The binder covers a largely helical face of a bacterial anti-sigma factor antagonist, where exposed hydrophobic side chains lie beside arginine and lysine. The binder is a nanobody, numbered sequentially along its chain rather than by an antibody scheme. All structures and effects on binding described here are computed, not measured.

Target sequence: MRIESENRSKAVLVHVIGRMDAVTAPEFDQVCTKLIADGAKNLVVDLGQMEYISSAGLRSILAAGKAVKSRGGDLLLCNMKGMVKEIFEISGFLSIFPLYPTADEALSHV

Starting nanobody: QVQLQESGGGLVQAGGSLRLSCAASGSNISDGLVGWYRQAPGKQREFVAISLEGVEWYAGSVKGRFTISRDNAKNTVYLQMNSLEPEDTAVYYCNVFKDGKAYWGQGTQVTVSA

This is the structural model for those sequences.
Amino acid sequence: MRIESENRSKAVLVHVIGRMDAVTAPEFDQVCTKLIADGAKNLVVDLGQMEYISSAGLRSILAAGKAVKSRGGDLLLCNMKGMVKEIFEISGFLSIFPLYPTADEALSHV
Amino acid sequence: QVQLQESGGGLVQAGGSLRLSCAASGSNISDGLVGWYRQAPGKQREFVAISLEGVEWYAGSVKGRFTISRDNAKNTVYLQMNSLEPEDTAVYYCNVFKDGKAYWGQGTQVTVSA
Repeated sequence: MRIESENRSKAVLVHVIGRMDAVTAPEFDQVCTKLIADGAKNLVVDLGQMEYISSAGLRSILAAGKAVKSRGGDLLLCNMKGMVKEIFEISGFLSIFPLYPTADEALSHV
Repeated sequence: QVQLQESGGGLVQAGGSLRLSCAASGSNISDGLVGWYRQAPGKQREFVAISLEGVEWYAGSVKGRFTISRDNAKNTVYLQMNSLEPEDTAVYYCNVFKDGKAYWGQGTQVTVSA
């Protein structure tokens, strides 16, 4: 799994590439913790290159969302497709976190 | 293979409390994403609370009043509902997501009178 982040005016855009499972989810946790500690208020998580997510990965998304919410911000999702989108739909996560077709659209809602 | 049965709903006055239970059978749900949803008449089903591996999230309208919990030994999920308001009136559904599948109970009615 690879994580790439970029600062934008009102959020940090976080790209998650590959598989997010029990082995790799702790890296996502560490990245998000550091971004929030460095002052990120909103996170836009781009899942367009995510191939797989497990329950451990869903837990890490939920934990990151809770962390930004506690500081008055939001976690937004974008670019989700295929089986990953189905997992988020079936798990109920799209009732908790907003999903946008593109990163630019998600960023316009922060 | 998971079957869910809610119980504990009923009629209660505003300011009162209820505890909903959701008994699971067929498979262990301790590693599942568990949650409560509700649907008021004429409205879409809405998120209330979820729990996954020690992480909990609540809808803003119920935060501080409702508590999700579970007893893994009994394979059961709970929703403690305090300081109930008429706007909490709905059918409450238990939900479990496990092994790529979502399971729903039949629902239990909660009615909060003014």

At the start, the binder's CDR2 lies along the target helix bearing Leu58, Arg59, Leu62 and Lys66. Its CDR1, CDR3 and framework Phe47 meet a neighbouring stretch that includes target Ile90, Phe93 and Ile96. Each candidate is built on the current lead, initially this design.

Phe97Trp, in CDR3. Predicted call: worse. The binder's phenylalanine sits against target Leu58, Ile87, Ile90 and Ser91, whereas the tryptophan candidate has no dependable modelled pose. The larger ring may not fit there. The starting design stays.

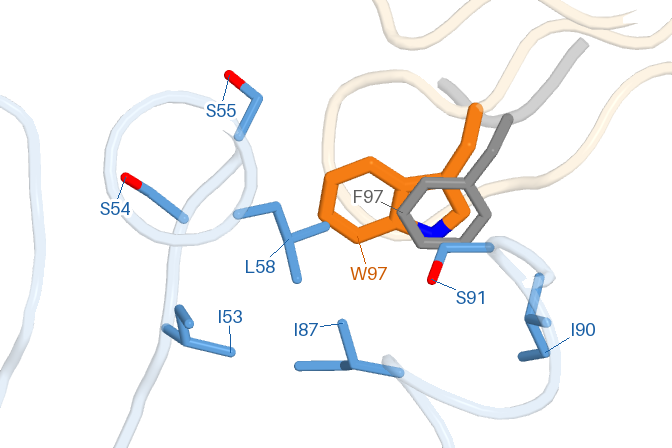
Phe97Trp near target Leu58, Ile87, Ile90 and Ser91, with the old side chain gray, the new one orange and target residues blue, as in all close-ups. Only one of the repeated predictions is pictured each time, with dashes for its possible hydrogen bonds; the text goes by what most predictions agree on, which may be fewer bonds.

The Glu53Leu candidate, changed in CDR2, is compared with the current lead, and its predicted binding is far better. Glutamate lies against target Arg59 and makes a backbone hydrogen bond to it, but no salt bridge. Leucine touches both Arg59 and target Ser55, while binder Ala102 slips back from target Ile90. A hydrophobic side chain probably suits the carbon stem of the arginine better than an acid does. The swap is carried forward.

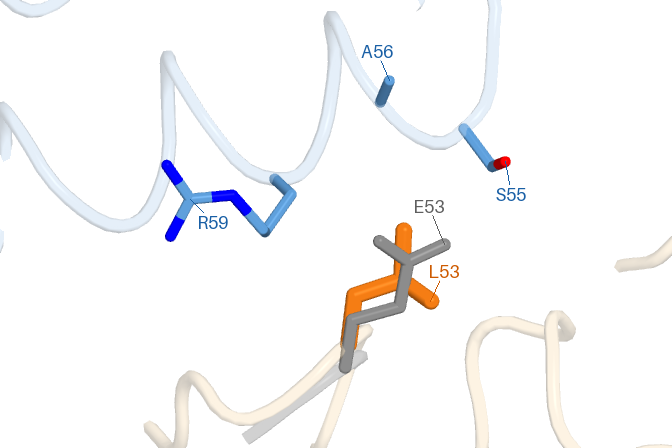
Glu53Leu beside target Ser55, Ala56 and Arg59.

Logged Leu33Gln in CDR1 with Leu52Val, Val55Ala and Trp57Leu in CDR2. Predicted affinity: worsened. Gln33 adds a hydrogen bond to the backbone of target Ser91, but the smaller CDR2 side chains all cover less. Val52 and Ala55 reach only target Arg59, and Leu57 gives up target Gly65, Lys69 and Ile96. Binder Glu56 also loses its backbone hydrogen bond to target Lys66. Thinner packing is a plausible cause, though no single swap can be blamed.

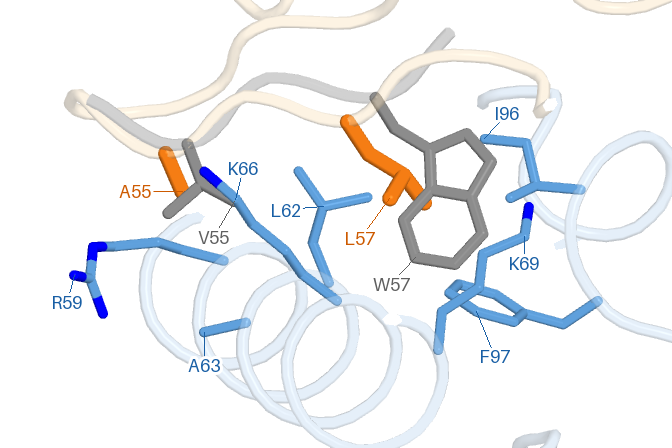
Trp57Leu and Val55Ala with target Arg59, Leu62, Lys66 and Ile96.

With Asn95Asp and Ala102Pro, both in CDR3, predicted affinity decreases. Binder position 95 makes no lasting contact in either form, and position 102 only grazes target Ile90 before and after. The contacts do not explain the loss.

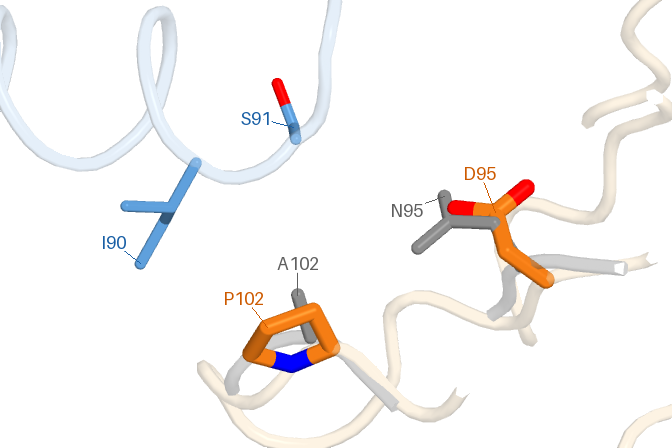
Ala102Pro and Asn95Asp, shown with target Ile90 and Ser91.

Taken alone, Leu53Asp is expected to bind far less tightly than the current lead. Aspartate forms a salt bridge with target Arg59 but loses leucine's contact with target Ser55. Both acids tried here trail leucine, which suggests that nonpolar cover is worth more than charge pairing. An exposed salt bridge often barely repays the cost of stripping water from its partners.

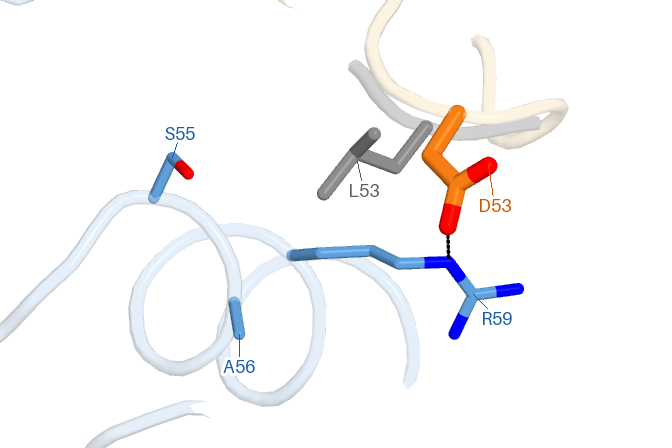
Leu53Asp beside target Ser55, Ala56 and Arg59.

Leu52Phe with Trp57Glu. Predicted call: far worse. In the current lead, binder Leu52 rests on target Ser55, Leu58 and Arg59, and Trp57 spreads over target Leu62, Gly65, Lys66, Lys69, Ile96 and Phe97. The candidate yields no reliable pose. Crowding at position 52, loss of the ring at 57, or both could be responsible.

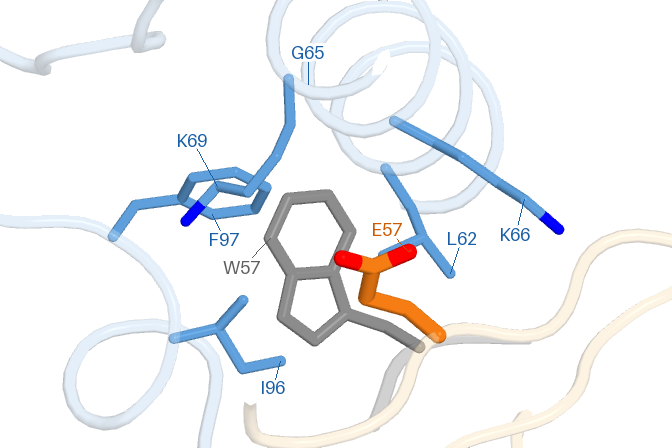
Trp57Glu with target Leu62, Lys66, Lys69 and Ile96.

The Leu52Asp candidate is set against the current lead, and its modelled binding is far worse. Aspartate makes a salt bridge to target Arg59 but leaves target Ser55 and Leu58. Binder Leu53 and Val55 also come off Arg59, and new hydrogen bonds from binder Asp31 and Tyr37 do not compensate. A charge here seems to disturb the packing of the surrounding loop.

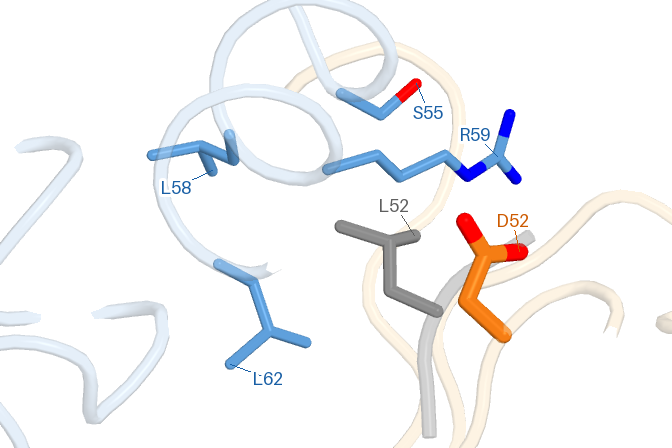
Leu52Asp among target Ser55, Leu58, Arg59 and Leu62.

Logged Trp57Glu with Phe97Tyr. Computed affinity: worsened. Binder Tyr97 keeps the same partners as phenylalanine, while Glu57 retains only target Lys66 from tryptophan's broad footprint. Uncovering target Leu62 and Ile96 is the likelier cause, although a cost from the tyrosine hydroxyl cannot be excluded.

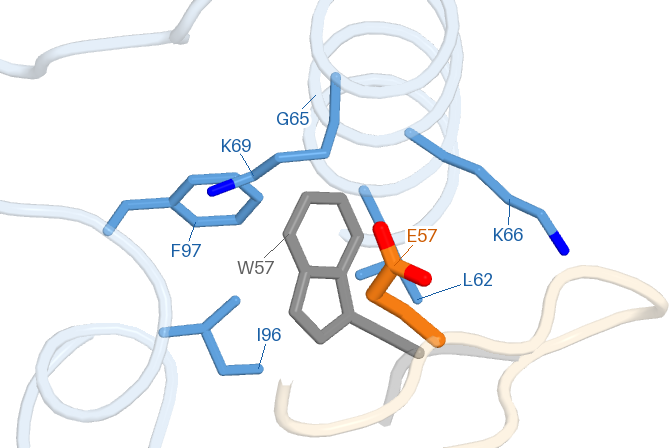
Trp57Glu with target Leu62, Lys66, Ile96 and Phe97.

With Ile50Leu and Leu52Ile in CDR2, plus Phe97Ile and Ala102Met in CDR3, predicted affinity decreases sharply. Leu50 adds target Phe93, Ile52 keeps leucine's partners, and Met102 settles on target Ile90. Ile97 loses target Leu58 and Ile87. These modest changes do not account for so large a drop, and keeping every side chain hydrophobic is evidently no guarantee.

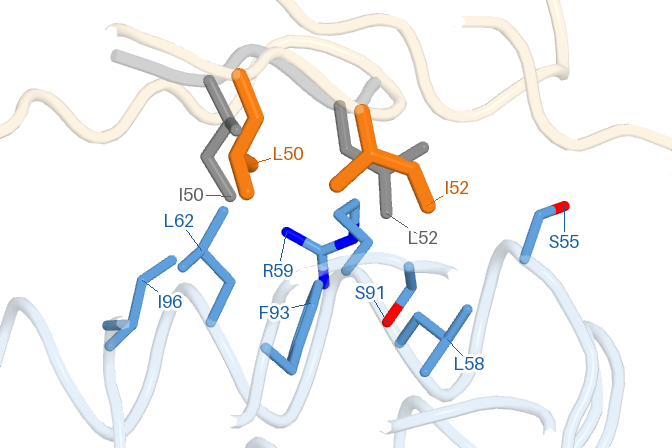
Leu52Ile and Ile50Leu near target Leu58, Arg59, Leu62, Phe93 and Ile96.

Taken alone, Leu52Ile is predicted to bind about as tightly as the current lead. Isoleucine holds target Ser55 and Arg59 but misses Leu58, and binder Asp31 gains a backbone hydrogen bond to Ser55. An aliphatic side chain of the same size appears acceptable, so this swap by itself does not explain the previous result. Leucine stays.

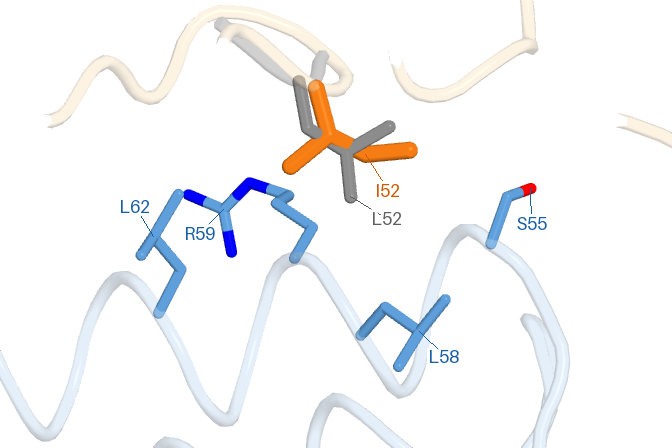
Leu52Ile among target Ser55, Leu58, Arg59 and Leu62.

Phe97Leu. Predicted call: no real difference. Leucine keeps target Ile90 and Ser91 while giving up Leu58 and Ile87. The ring's longer reach therefore seems to contribute little, and losing it is unlikely to be the whole reason the candidate containing Ile97 fell so far. The current lead is unchanged.

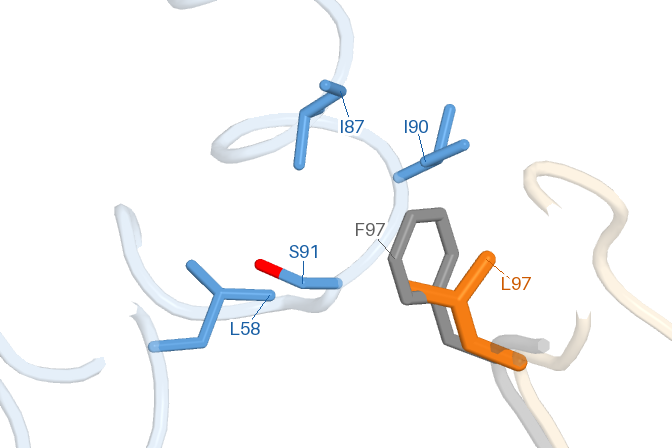
Phe97Leu near target Leu58, Ile87, Ile90 and Ser91.

A candidate combining Asp31Asn in CDR1, Trp57Phe in CDR2, and Phe97Asn and Gly100Ile in CDR3 is compared with the current lead. Its predicted binding is better. Phe57 still covers target Leu62, Gly65, Lys66 and Ile96, though no longer Lys69 or the target's Phe97. Binder Asn97 trades contact with target Leu58 and Ile87 for a hydrogen bond to the backbone of Ile90. Asn31 has no stable contact, and Ile100, like the glycine before it, only brushes target Ile90. The gain cannot be assigned to one swap, and all four are carried forward.

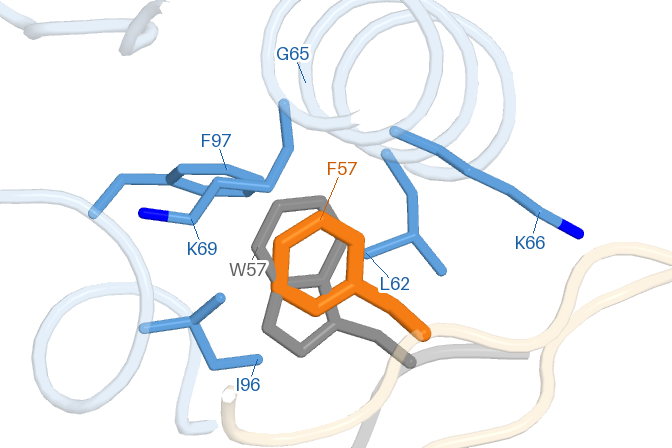
Trp57Phe with target Leu62, Gly65, Lys66 and Ile96.

Logged Ser30Gly in CDR1 with Phe57Tyr. Predicted affinity: improved. Tyrosine keeps phenylalanine's contacts and recovers the target's Phe97, while binder Leu33 gains target Ser91. Position 30 has no steady contact either way. A ring with a polar tip may suit a hydrophobic patch edged by lysines, but glycine could also help by altering its loop. Both swaps enter the current lead.

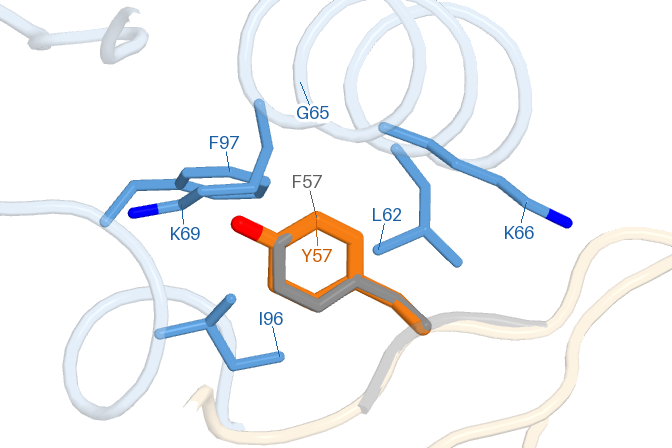
Phe57Tyr with target Leu62, Lys66, Ile96 and Phe97.

With Leu52Glu, predicted affinity decreases steeply. Leucine lies on target Leu58 and Arg59, whereas the glutamate candidate cannot be placed with confidence. Together with the aspartate result, this suggests that the site rejects an acid of either length, despite the nearby arginine.

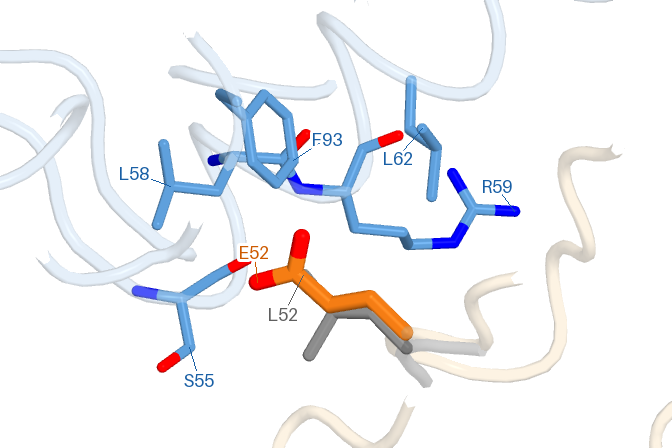
Leu52Glu laid onto the earlier design's pose, with target Leu58, Arg59 and Leu62.

Taken alone, Tyr57Val is expected to bind less tightly than the current lead. Valine touches only target Leu62, abandoning Gly65, Lys66, Ile96 and Phe97, and binder Ile50 loses target Phe93. Valine is hydrophobic but probably too short to span the patch that a ring covers.

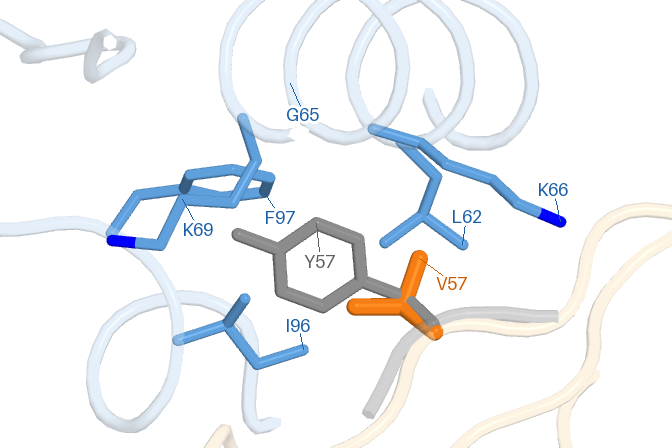
Tyr57Val with target Leu62, Gly65, Lys66, Ile96 and Phe97.

Tyr57Arg. Predicted call: far worse. Tyrosine's broad contact gives way to a candidate with no trustworthy pose. Arginine has the length, but it would presumably bring a positive charge close to target Lys66 and Lys69 and cover the hydrophobic floor poorly.

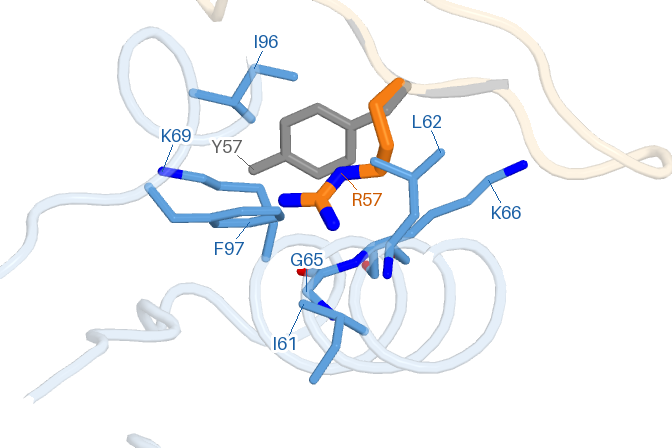
Tyr57Arg laid onto the earlier design's pose, with target Leu62, Lys66, Lys69 and Ile96.

The Val55Asp candidate is weighed against the current lead, and its computed binding is far worse. Valine fits against target Arg59, Leu62 and Ala63. Aspartate forms a salt bridge with Arg59 and loses the other two. As at binder positions 52 and 53, the charge pair seems a poor exchange for nonpolar packing.

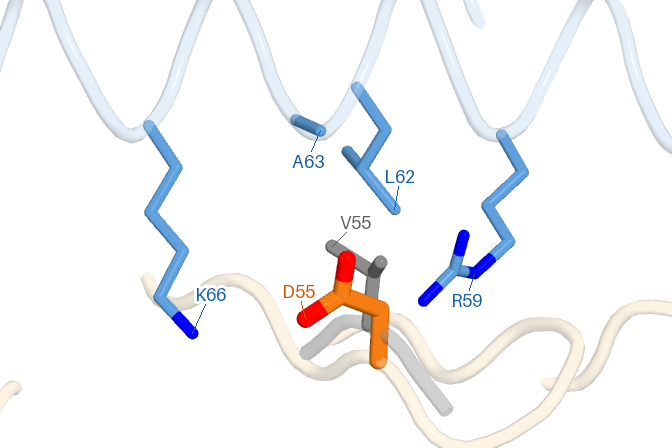
Val55Asp beside target Arg59, Leu62, Ala63 and Lys66.

Logged Leu52Ile, Leu53Ala, Asn97Ser and Ala102Phe. Predicted affinity: greatly worsened. Ile52 exchanges target Leu58 for Ser55, and Ala53 keeps its backbone hydrogen bond to target Arg59 but loses Ser55. Ser97 drops what was by now only a faint contact. Phe102 reaches target Ile90 and Ser91, and binder Tyr37 gains hydrogen bonds to the target backbone, yet Tyr57 loses target Gly65 and Phe97. Weaker CDR2 packing may outweigh those gains, though the swaps are not separated.

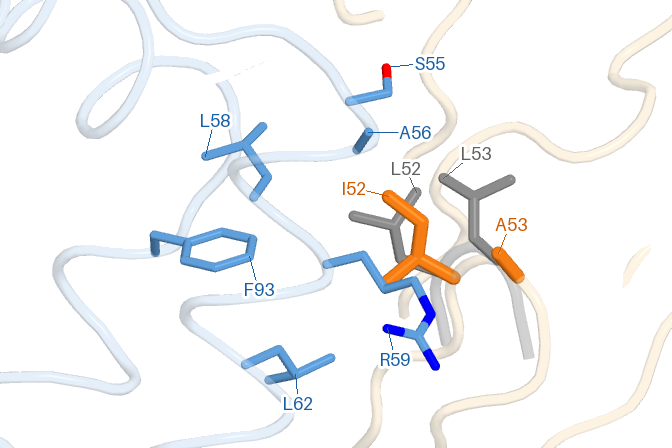
Leu52Ile and Leu53Ala near target Ser55, Leu58, Arg59 and Leu62.

The best design overall is the one reached with Ser30Gly and Phe57Tyr. Relative to the start it carries Ser30Gly, Asp31Asn, Glu53Leu, Trp57Tyr, Phe97Asn and Gly100Ile. Its predicted binding is far better, and its interface is modelled with confidence.

Final nanobody: QVQLQESGGGLVQAGGSLRLSCAASGSNIGNGLVGWYRQAPGKQREFVAISLLGVEYYAGSVKGRFTISRDNAKNTVYLQMNSLEPEDTAVYYCNVNKDIKAYWGQGTQVTVSA

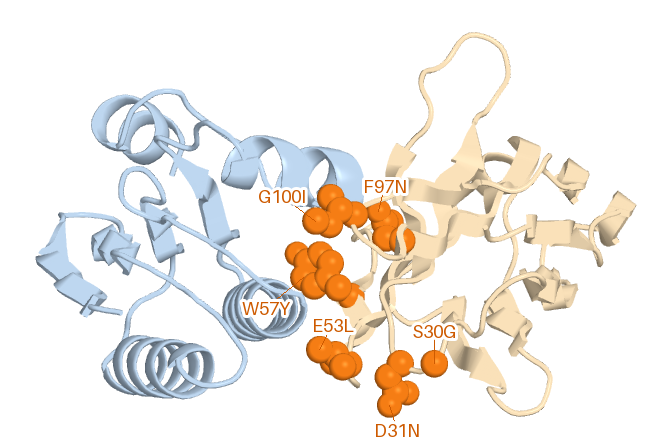
The whole final complex, with the target pale blue, the binder pale orange and side chains that differ from the start as orange spheres.

For this target, the predictions favor an interface carried by a largely hydrophobic CDR2. Around target Arg59, they favor leucine or isoleucine at binder position 52, leucine at 53 and valine at 55, with Leu53 the clearest single gain. At position 57 they favor an aromatic ring, tyrosine in the best design, spanning target Leu62, Gly65, Lys66, Ile96 and Phe97. Backbone hydrogen bonds from binder positions 53 and 56 to target Arg59 and Lys66 accompany this packing. Binder Leu33, Phe47 and Ile50 cover the patch around target Phe93 and Ile96, though none is tested alone. Binder position 97 appears less demanding, accepting leucine and, alongside other swaps, asparagine.

The predictions disfavor acids at binder positions 52, 53 and 55, even when they form a salt bridge with target Arg59. They also disfavor a short or charged side chain at 57 and tryptophan at 97. Although this face displays positive charges, the modelled preference is for well-fitted nonpolar side chains lying against them and the hydrophobic surface between.